# An antibody Fv against a bacterial DUF2958 protein

The binder covered a surface of strands and adjoining loops on a bacterial DUF2958 domain-containing protein, where aromatic and aliphatic side chains lay among acidic ones. All structures and outcomes here were computed, and no affinity was measured.

Target sequence: MKLMTKELEKRFAEVGDQSQSSNPLIIAKFFAPSHSATWYATELDVENSICFGYVTGLAFDEWGTFSITELESLQLPFGLHVERDRFFKEIRFKELIKEQDIDLEHY

Starting Fv: VH: EVQLVESGGGLVQPGGSLRLSCAASGFTFSDYAMTWVRQAPGKGLEWVSVIWTDGLTTYADSVKGRFTISRHNSKNTLFLQMNSLRAEDTAVYYCARRDSRTGLDVWGQGTTVTVSS VL: DIQMTQSPSSLSASVGDRVTITCRASQSIRNFLNWYQQKPGKAPKLLIFAASKLQTGAPSRFSGSGSGTDFTLTISSLQPEDFATYYCQQKFSFSAWTFGQGTKLEIK

Co-folded model of the target and the binder:
Amino acid sequence: MKLMTKELEKRFAEVGDQSQSSNPLIIAKFFAPSHSATWYATELDVENSICFGYVTGLAFDEWGTFSITELESLQLPFGLHVERDRFFKEIRFKELIKEQDIDLEHY
Amino acid sequence: EVQLVESGGGLVQPGGSLRLSCAASGFTFSDYAMTWVRQAPGKGLEWVSVIWTDGLTTYADSVKGRFTISRHNSKNTLFLQMNSLRAEDTAVYYCARRDSRTGLDVWGQGTTVTVSS
Amino acid sequence: DIQMTQSPSSLSASVGDRVTITCRASQSIRNFLNWYQQKPGKAPKLLIFAASKLQTGAPSRFSGSGSGTDFTLTISSLQPEDFATYYCQQKFSFSAWTFGQGTKLEIK
């Protein structure tokens, strides 16, 4: 499944660099349907297809980068692939934490 | 005394199979992603595969389709099943703990795989 | 994958020398760059993470600098036990944490 759209690329560009924010806007959500892994994207390097964001469900929840190309290439059980949550509404990081039980004790 | 110990290396013919094991101790194994890294004789380090705590796996293109990483959390053991082995798979295979904040912070001593006629 | 290129491939230096090894990424990796030391016959050991942060247990004579695409590992006063090969590694990719080809440091 193609995870990035022209609309999302435009939106990431409009929001721009969030590296100075303690409460960045989460613009997109990607998830592995057969697993608990979830990637919340706040920034996009469109030239390299790399996001910066918050990753949950893999190990300790952690800020980091992830390649959209790599996520698209993951082979999941039953022919599943990483998906973009098409119903995801943009949300500030601190609001996301309040809505979800995210463990932050490791920061 | 966080420790990783690899085993299962040996000599195998091209086209053969081998299963590597990595025994973990001194930490909560199920909380960490685990990885295999290999080093061909006289060469540099090459990332091979990662398995995360939810069972998600990824592979280097050079081994995709031939190698399978797996874990048994209750036995604190990581595995690498290597099929369709080739001469270029000859290497020391290291298992490593993947700490998402820092990096590959704990390594085993490695196990040697030799693929030769 | 992000390509990591180290320079030089090898060097010789004397005990007490200041040694500099460089690493270049094929694209910006911000500060997501690690350094490892590997002594002959041994497993690699994490020295530096986040480009400049010293790993617990690593000697303070090791330091790292850089961001974006160009990074440097410095040994302020070379010791006999520093004879090793040094690898940079990008941690910018989600899973494919690729290594540079290594820099072999030989003690004169």
């Amino acid at each position: 499944m193609k995870l990035m759209t022209k609309e999302l690329e435009k939106r990431f560009a409009e929001v721009g660099d969030q590296s100075q924010s303690s409460n960045p806007l989460i613009i997109a959500k990607f998830f592995a349907p057969s697993h608990s892994a979830t990637w919340y994207a706040t920034e996009l390097d469109v030239e390299n297809s790399i996001c910066f964001g918050y990753v949950t469900g893999l190990a300790f929840d952690e800020w980091g980068t992830f390649s959209i190309t790599e996520l698209e290439s993951l082979q999941l059980p039953f022919g599943l692939h990483v998906e973009r949550d098409r119903f995801f509404k943009e949300i500030r990081f601190k609001e996301l934490i309040k809505e979800q039980d995210i463990d932050l004790e490791h920061y | 005394e966080v420790q990783l110990v690899e085993s299962g290396g040996g000599l195998v013919q091209p086209g053969g199979s081998l299963r590597l094991s990595c025994a973990a101790s001194g930490f909560t194994f199920s909380d960490y992603a685990m990885t295999w890294v290999r080093q061909a004789p006289g060469k540099g380090l090459e990332w091979v595969s990662v398995i995360w705590t939810d069972g998600l796996t990824t592979y280097a293109d050079s081994v995709k389709g031939r190698f399978t990483i797996s874990r048994h959390n209750s036995k604190n053991t990581l595995f690498l099943q290597m099929n369709s082995l080739r001469a270029e798979d000859t290497a020391v295979y290291y298992c490593a703990r993947r700490d998402s904040r820092t990096g590959l912070d704990v390594w085993g001593q490695g196990t040697t795989v030799t693929v030769s006629s | 994958d992000i390509q990591m290129t180290q320079s030089p491939s090898s060097l010789s230096a004397s005990v007490g020398d200041r040694v500099t090894i460089t690493c270049r990424a094929s694209q910006s990796i911000r500060n997501f760059l690690n350094w490892y030391q590997q002594k002959p016959g041994k497993a690699p050991k994490l020295l530096i993470f986040a480009a400049s942060k010293l790993q617990t247990g690593a000697p303070s004579r090791f330091s790292g600098s850089g961001s974006g695409t160009d990074f440097t590992l410095t040994i302020s006063s070379l010791q006999p036990e520093d004879f090793a090969t040094y690898y940079c590694q990008q941690k910018f990719s989600f899973s494919a944490w690729t290594f540079g080809q290594g820099t072999k440091l030989e003690i004169k």

Numbering runs sequentially along each chain rather than by an antibody scheme. Binder residues are marked heavy or light, and all others belong to the target.

At the start, heavy CDR2 lay against target L58 and A59, light CDR1 met target E43 and F52, and light CDR3 reached target W39, T65 and E70. Each step was made on the current lead, the best design up to that point.

## The heavy loops and the light CDR3 tip

Step 1. The predicted binding outcome for heavy A33M + heavy R101A, compared with the start, was a wash. Heavy A33 had only grazed target A59, and heavy R101 had no consistent partner. The variant could not be placed reliably, so contacts did not explain the tie. The starting design remained the current lead.

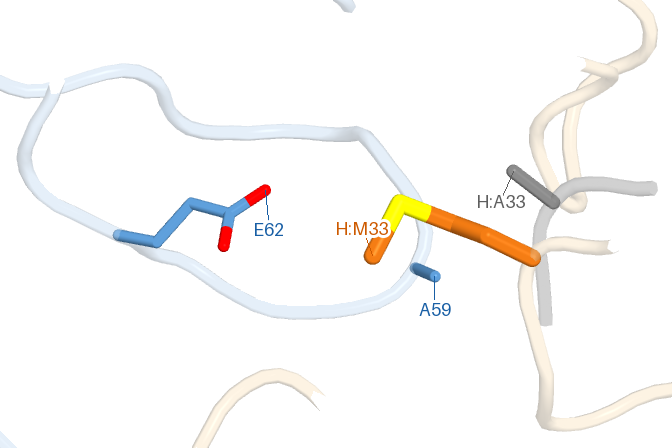
Heavy A33M near target A59 and E62, with the old side chain gray, the new one orange and target residues blue. Dashes in these pictures mark polar contacts in a single prediction; a bond that most other predictions lack is treated as absent in the text.

Step 2. For heavy R101H + light F94L, the computed verdict was a greatly improved binder. Light F94 had rested against target W39, L58, F66, E70 and L71. The leucine instead lay on strand residues V55, E62 and G64 and formed a main-chain hydrogen bond with the backbone of T65. Neither residue at heavy 101 made lasting contact. The smaller leucine may have let light CDR3 settle against the strand, although the swaps were not tested apart. Both were carried forward.

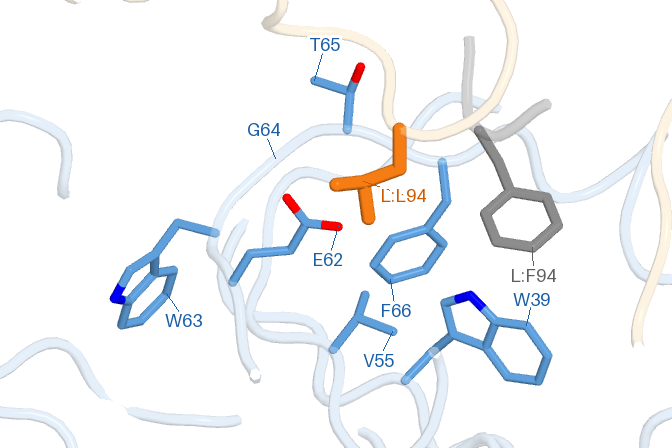
Light F94L among target W39, V55 and E62 through F66.

## Light CDR1 and the E43 patch

Step 3. The light R30Q swap was predicted to hurt binding. Arginine had formed a salt bridge with target E43 while leaning on S19 and F52, whereas glutamine only brushed F52. The shorter, neutral side chain probably gave up both reach and charge pairing. Arginine stayed.

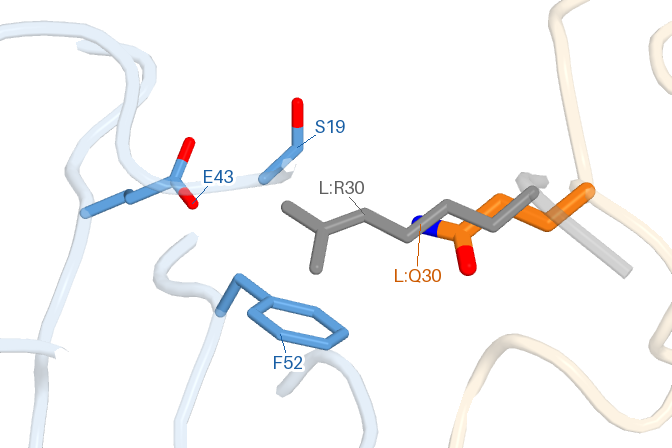
Light R30Q beside target S19, E43 and F52.

## Around target L58 to T65

Step 4. Heavy W52V + heavy R98H was expected to bind more strongly than the current lead. Heavy 52, in CDR2, moved its contact from target L58 to F60. Heavy 98, in CDR3, traded a salt bridge with target E62 for a hydrogen bond and also met F60.

Nearby, heavy T53 and heavy L56 lost part of their hold on the target L58–A59 loop, while heavy D54 and heavy L56 gained contacts with target H35, and light L94 reached target W63. Gathering around F60 plausibly outweighed the losses, though neither swap could be credited alone. Both were kept.

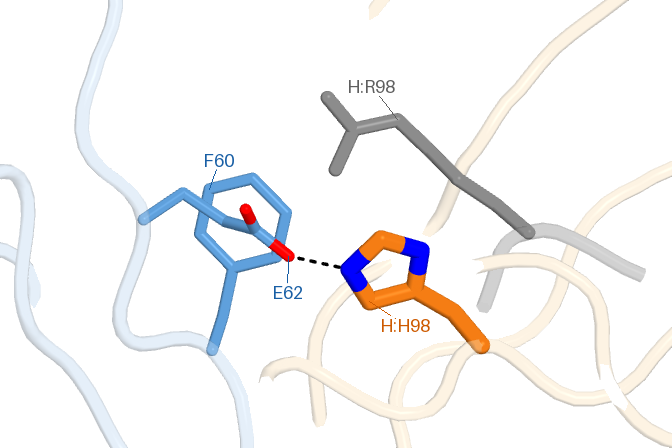
Heavy R98H with target F60 and E62.

Step 5. The modelled affinity of heavy T53N declined from that of the current lead. Threonine had touched target L58 and hydrogen-bonded to its backbone, and asparagine shifted these interactions to A59. Heavy V52 gained target L58 and heavy S100 gained target F60, but light W97 lost F60 and heavy D54 lost its bond to target H35. That rearrangement may have cost more than it returned. Threonine was retained.

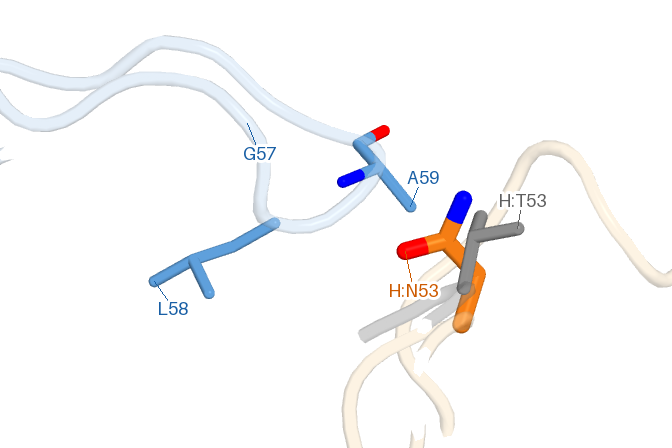
Heavy T53N beside target G57, L58 and A59.

Step 6. Against the current lead, the predicted outcome for heavy S100G + light L94H was a large loss. Heavy S100 had contacted target D61, and light L94 had covered target V55 and E62 through G64. No dependable complex emerged. A polar ring may have suited the leucine's site poorly, or glycine may have loosened heavy CDR3. Neither was kept.

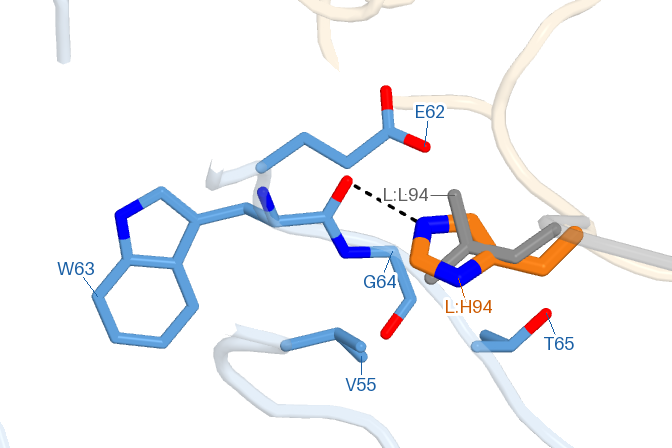
Light L94H with target V55 and E62 through T65.

Step 7. Light F32H + light F92Y was computed to be an impaired binder. In CDR1, light H32 still lay on target F52 and W63 and added a hydrogen bond to the W63 backbone. In CDR3, light Y92 preserved the contacts with target F52 and T65. The contacts therefore did not explain the decline, though burying more polar rings may have carried a cost. Both phenylalanines stayed.

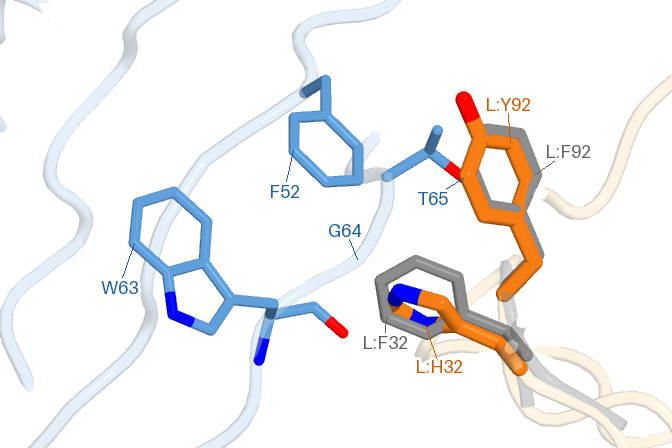
Light F32H + light F92Y near target F52, W63, G64 and T65.

## Heavy CDR3 and the flanking loops

Step 8. Heavy H98V + heavy S100R was predicted to hurt binding severely. Valine lost the histidine's packing against target F60 and its hydrogen bond to E62. Arginine at heavy 100 left target D61 for F60 and a salt bridge with D103, while heavy T53 slipped from target L58 to A59. The new charge pair apparently could not make up for what was lost, and the variant was dropped.

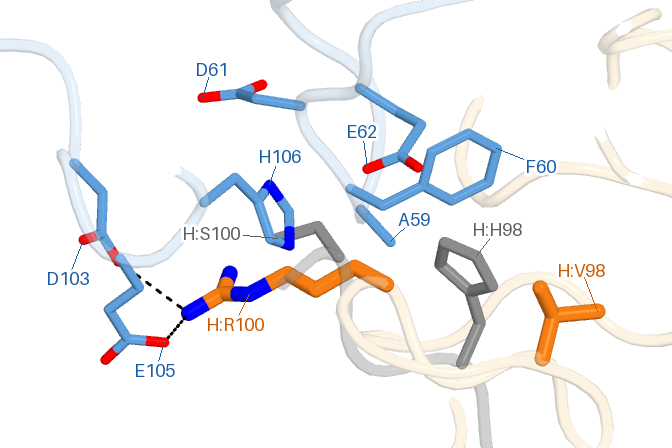
Heavy H98V + heavy S100R with target A59 through E62, D103, E105 and H106.

Step 9. Heavy H98R + light R30S was expected to bind far more weakly than the current lead. The pair removed the histidine on target F60 and E62 along with the arginine on target S19, E43 and F52. The variant's placement was uncertain, but the loss agreed with steps 3 and 4. The lead was unchanged.

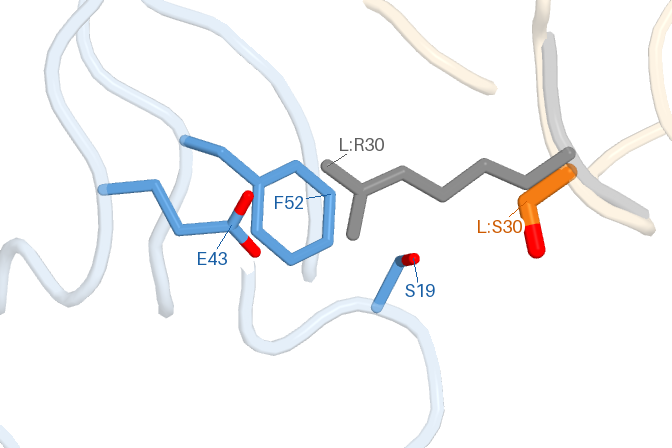
Light R30S, laid onto the earlier design's pose, near target S19, E43 and F52.

Step 10. Modelled affinity for heavy L56W + light F92G fell steeply. Heavy L56 had touched target H35 and W39, while light F92 had lain on target F52 and T65 and bonded to T65 through its backbone. Glycine would remove that ring and could loosen the backbone, but without a trustworthy pose or separate swaps the cause stayed open. The pair was set aside.

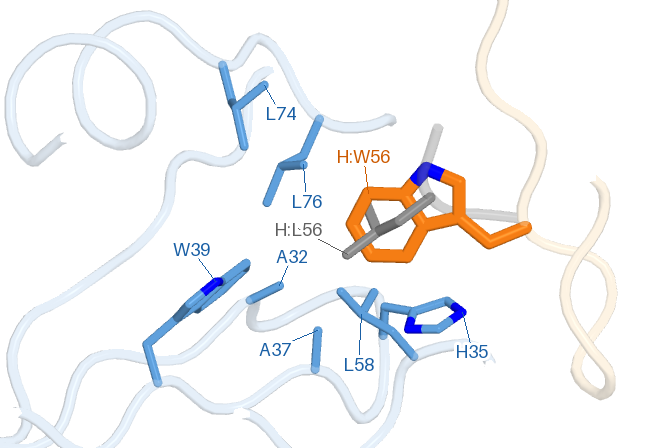
Heavy L56W among target H35, A37, W39, L58 and L74.

Step 11. The predicted binding outcome for heavy D99S, relative to the current lead, was a gain. Both side chains only skimmed target E62. The change appeared at heavy H101, which now rested on target Y54 and bonded through its backbone to E62. Removing a negative charge near target D61 and E62 probably let the loop sit closer. Serine was carried forward.

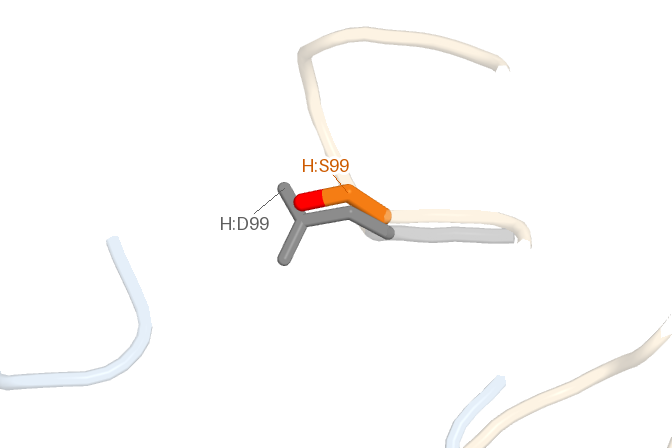
Heavy D99S, with no target residue close enough to draw.

## Light CDR1, heavy CDR2 and their neighbours

Step 12. For light R30N + light F92N, the computed verdict was a badly impaired binder. Both original side chains had covered target F52, with the arginine also pairing with E43 and the phenylalanine lying on T65. No reliable pose was found, but short, neutral amides seemed unlikely to replace that charge and surface. Neither swap was kept.

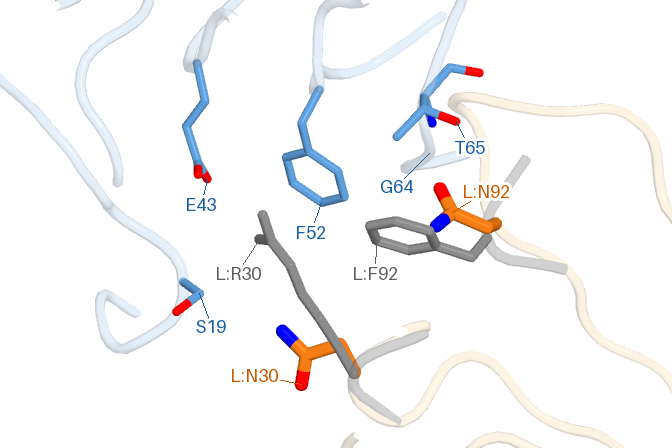
Light R30N + light F92N, laid onto the earlier design's pose, near target S19, E43, F52 and T65.

Step 13. Heavy D54E + heavy L56W was predicted to help binding. Heavy L56 had by then touched only target H35, whereas tryptophan spread across A37, W39, V55, F60 and L74. Heavy 54 moved from target H35 and L58 to P77. Light L94 also gained target F60, and heavy T53 stopped packing against target L58.

The large indole filling a hydrophobic patch was the likeliest explanation, although it was not isolated. Its presence here also pointed to light F92G as the probable liability in step 10. Both heavy swaps joined the lead.

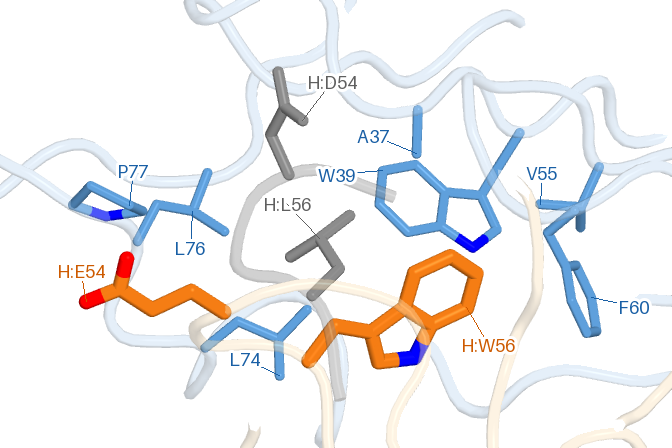
Heavy D54E + heavy L56W with target A37, W39, V55, F60, L74 and P77.

Step 14. Heavy D31R + light K91Y was expected to bind much more weakly than the current lead. Heavy 31, in CDR1, stayed at the fringe of target L58 and A59. Light K91, in CDR3, had formed a salt bridge with target E62, which tyrosine scarcely reached. Losing that charge pair seemed the more likely cause. Both swaps were discarded.

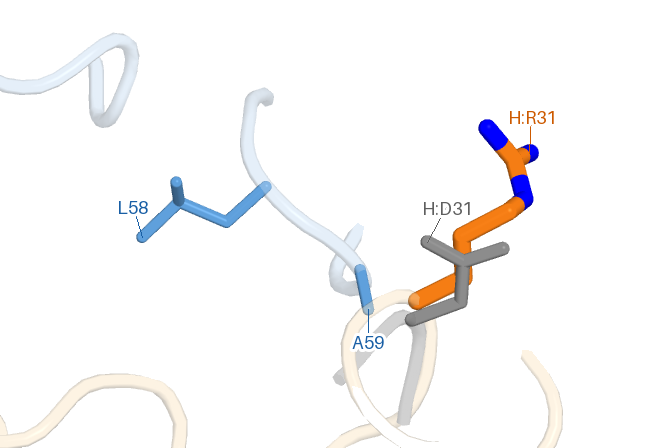
Heavy D31R beside target L58 and A59.

Step 15. The modelled affinity of light R30G dropped sharply from that of the current lead. Glycine left no side chain to pair with target E43 or cover S19 and F52, and the variant had no well-defined placement. As a lone swap, it supported step 3 in marking this arginine as important. The lead stood.

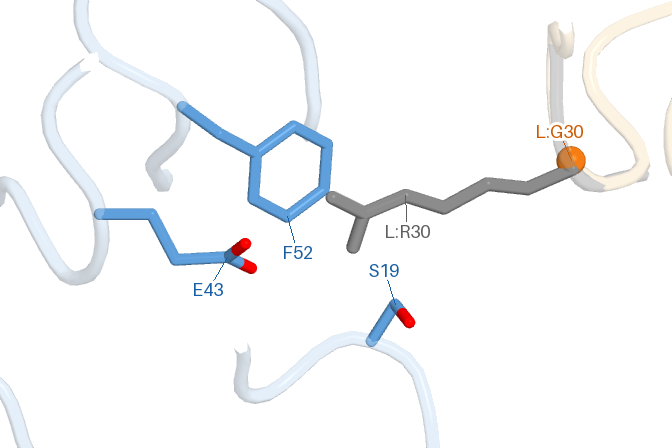
Light R30G, laid onto the earlier design's pose, with target S19, E43 and F52.

Step 16. The predicted outcome for heavy E54I + light R30Y was a large loss against the current lead. Tyrosine still covered target S19 and F52 but made no salt bridge with E43. Isoleucine gave up target P77 and hardly met H35, and heavy W56 lost target A37. Packing alone may have been insufficient at light 30, though either swap could have contributed. Neither was retained.

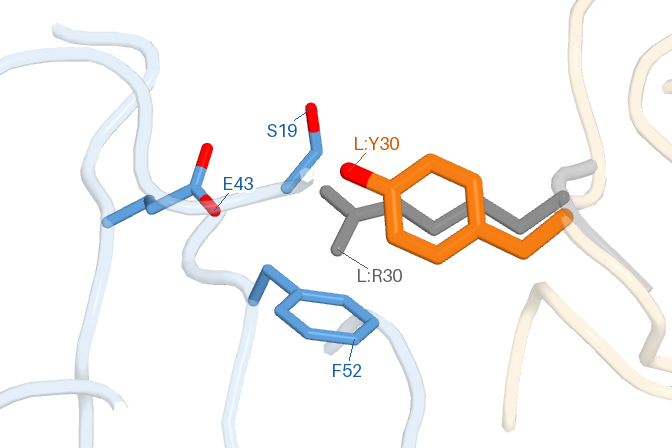
Light R30Y against target S19, E43 and F52.

Step 17. Heavy D31Y + light R30K was computed to be a much poorer binder. Lysine preserved the salt bridge with target E43 and the packing on S19 and F52, while heavy 31 remained marginal, near target A59. The contacts did not account for the loss. Arginine's flat guanidinium group may have mattered, or heavy D31, also replaced in step 14, may have had an unseen role. Both originals stayed.

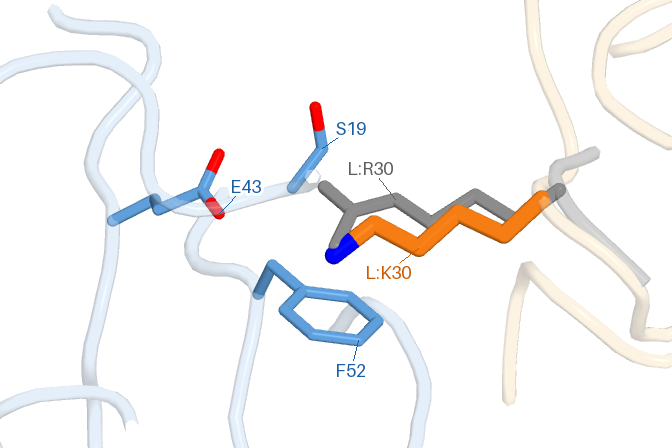
Light R30K with target S19, E43 and F52.

## The CDR3 loops on the target strand

Step 18. Heavy H101P + light L94W was predicted to hurt binding greatly. Proline lost the histidine's contacts with target Y54 and D61 and its backbone bond to E62, perhaps because proline has no amide hydrogen. Tryptophan kept target F60 and the T65 backbone bond and reached F66, but no longer packed against V55 or E62 through T65, suggesting it was too bulky. Heavy A33 also lost its backbone bond to target A59, and new contacts between heavy S100 and target E62 did not appear to compensate. The pair was rejected.

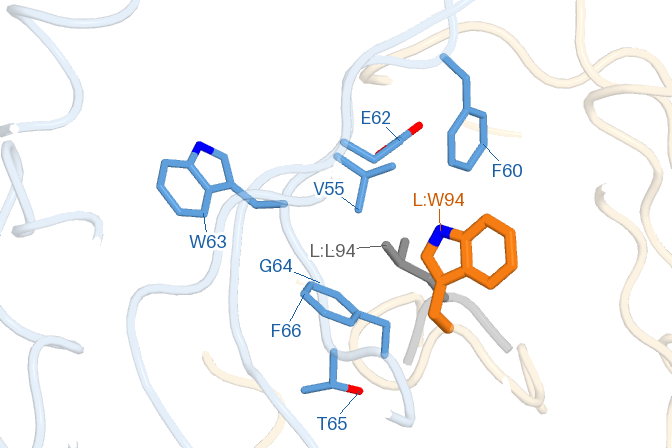
Light L94W among target V55, F60 and E62 through F66.

## The whole interface

The best design was the lead from step 13, carrying heavy W52V + D54E + L56W + R98H + D99S + R101H and light F94L. It was predicted to bind far better than the start, with a confidently modelled interface.

Final Fv: VH: EVQLVESGGGLVQPGGSLRLSCAASGFTFSDYAMTWVRQAPGKGLEWVSVIVTEGWTTYADSVKGRFTISRHNSKNTLFLQMNSLRAEDTAVYYCARHSSHTGLDVWGQGTTVTVSS VL: DIQMTQSPSSLSASVGDRVTITCRASQSIRNFLNWYQQKPGKAPKLLIFAASKLQTGAPSRFSGSGSGTDFTLTISSLQPEDFATYYCQQKFSLSAWTFGQGTKLEIK

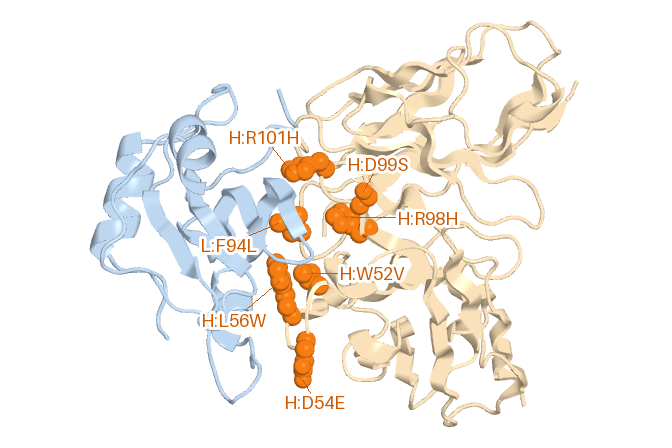
The whole final complex, with the target pale blue, the binder pale orange and side chains that differ from the start as orange spheres.

The predictions favored a binder that surrounded target F60 and followed the strand through T65. That meant valine at heavy 52 and histidine at heavy 98, supported by heavy A33 and light W97, with a large aromatic at heavy 56 extending to target W39 and L74. Along the strand, they favored a medium-sized aliphatic residue at light 94 and phenylalanine at light 92, both backbone-bonded to target T65, with light F32 on target F52 and W63. Most of these preferences came from paired swaps.

Among polar positions, they favored arginine at light 30 for target E43, and lysine at light 91 alongside heavy H98 and heavy H101 for target E62. Small, neutral side chains suited heavy 99 and heavy 100, and threonine suited heavy 53.

They disfavored replacing light R30, an acid at heavy 99, rings at light 94, and smaller or more polar substitutes for the light-chain phenylalanines on target F52. An added hydrogen bond or salt bridge was not enough on its own to signal better predicted binding.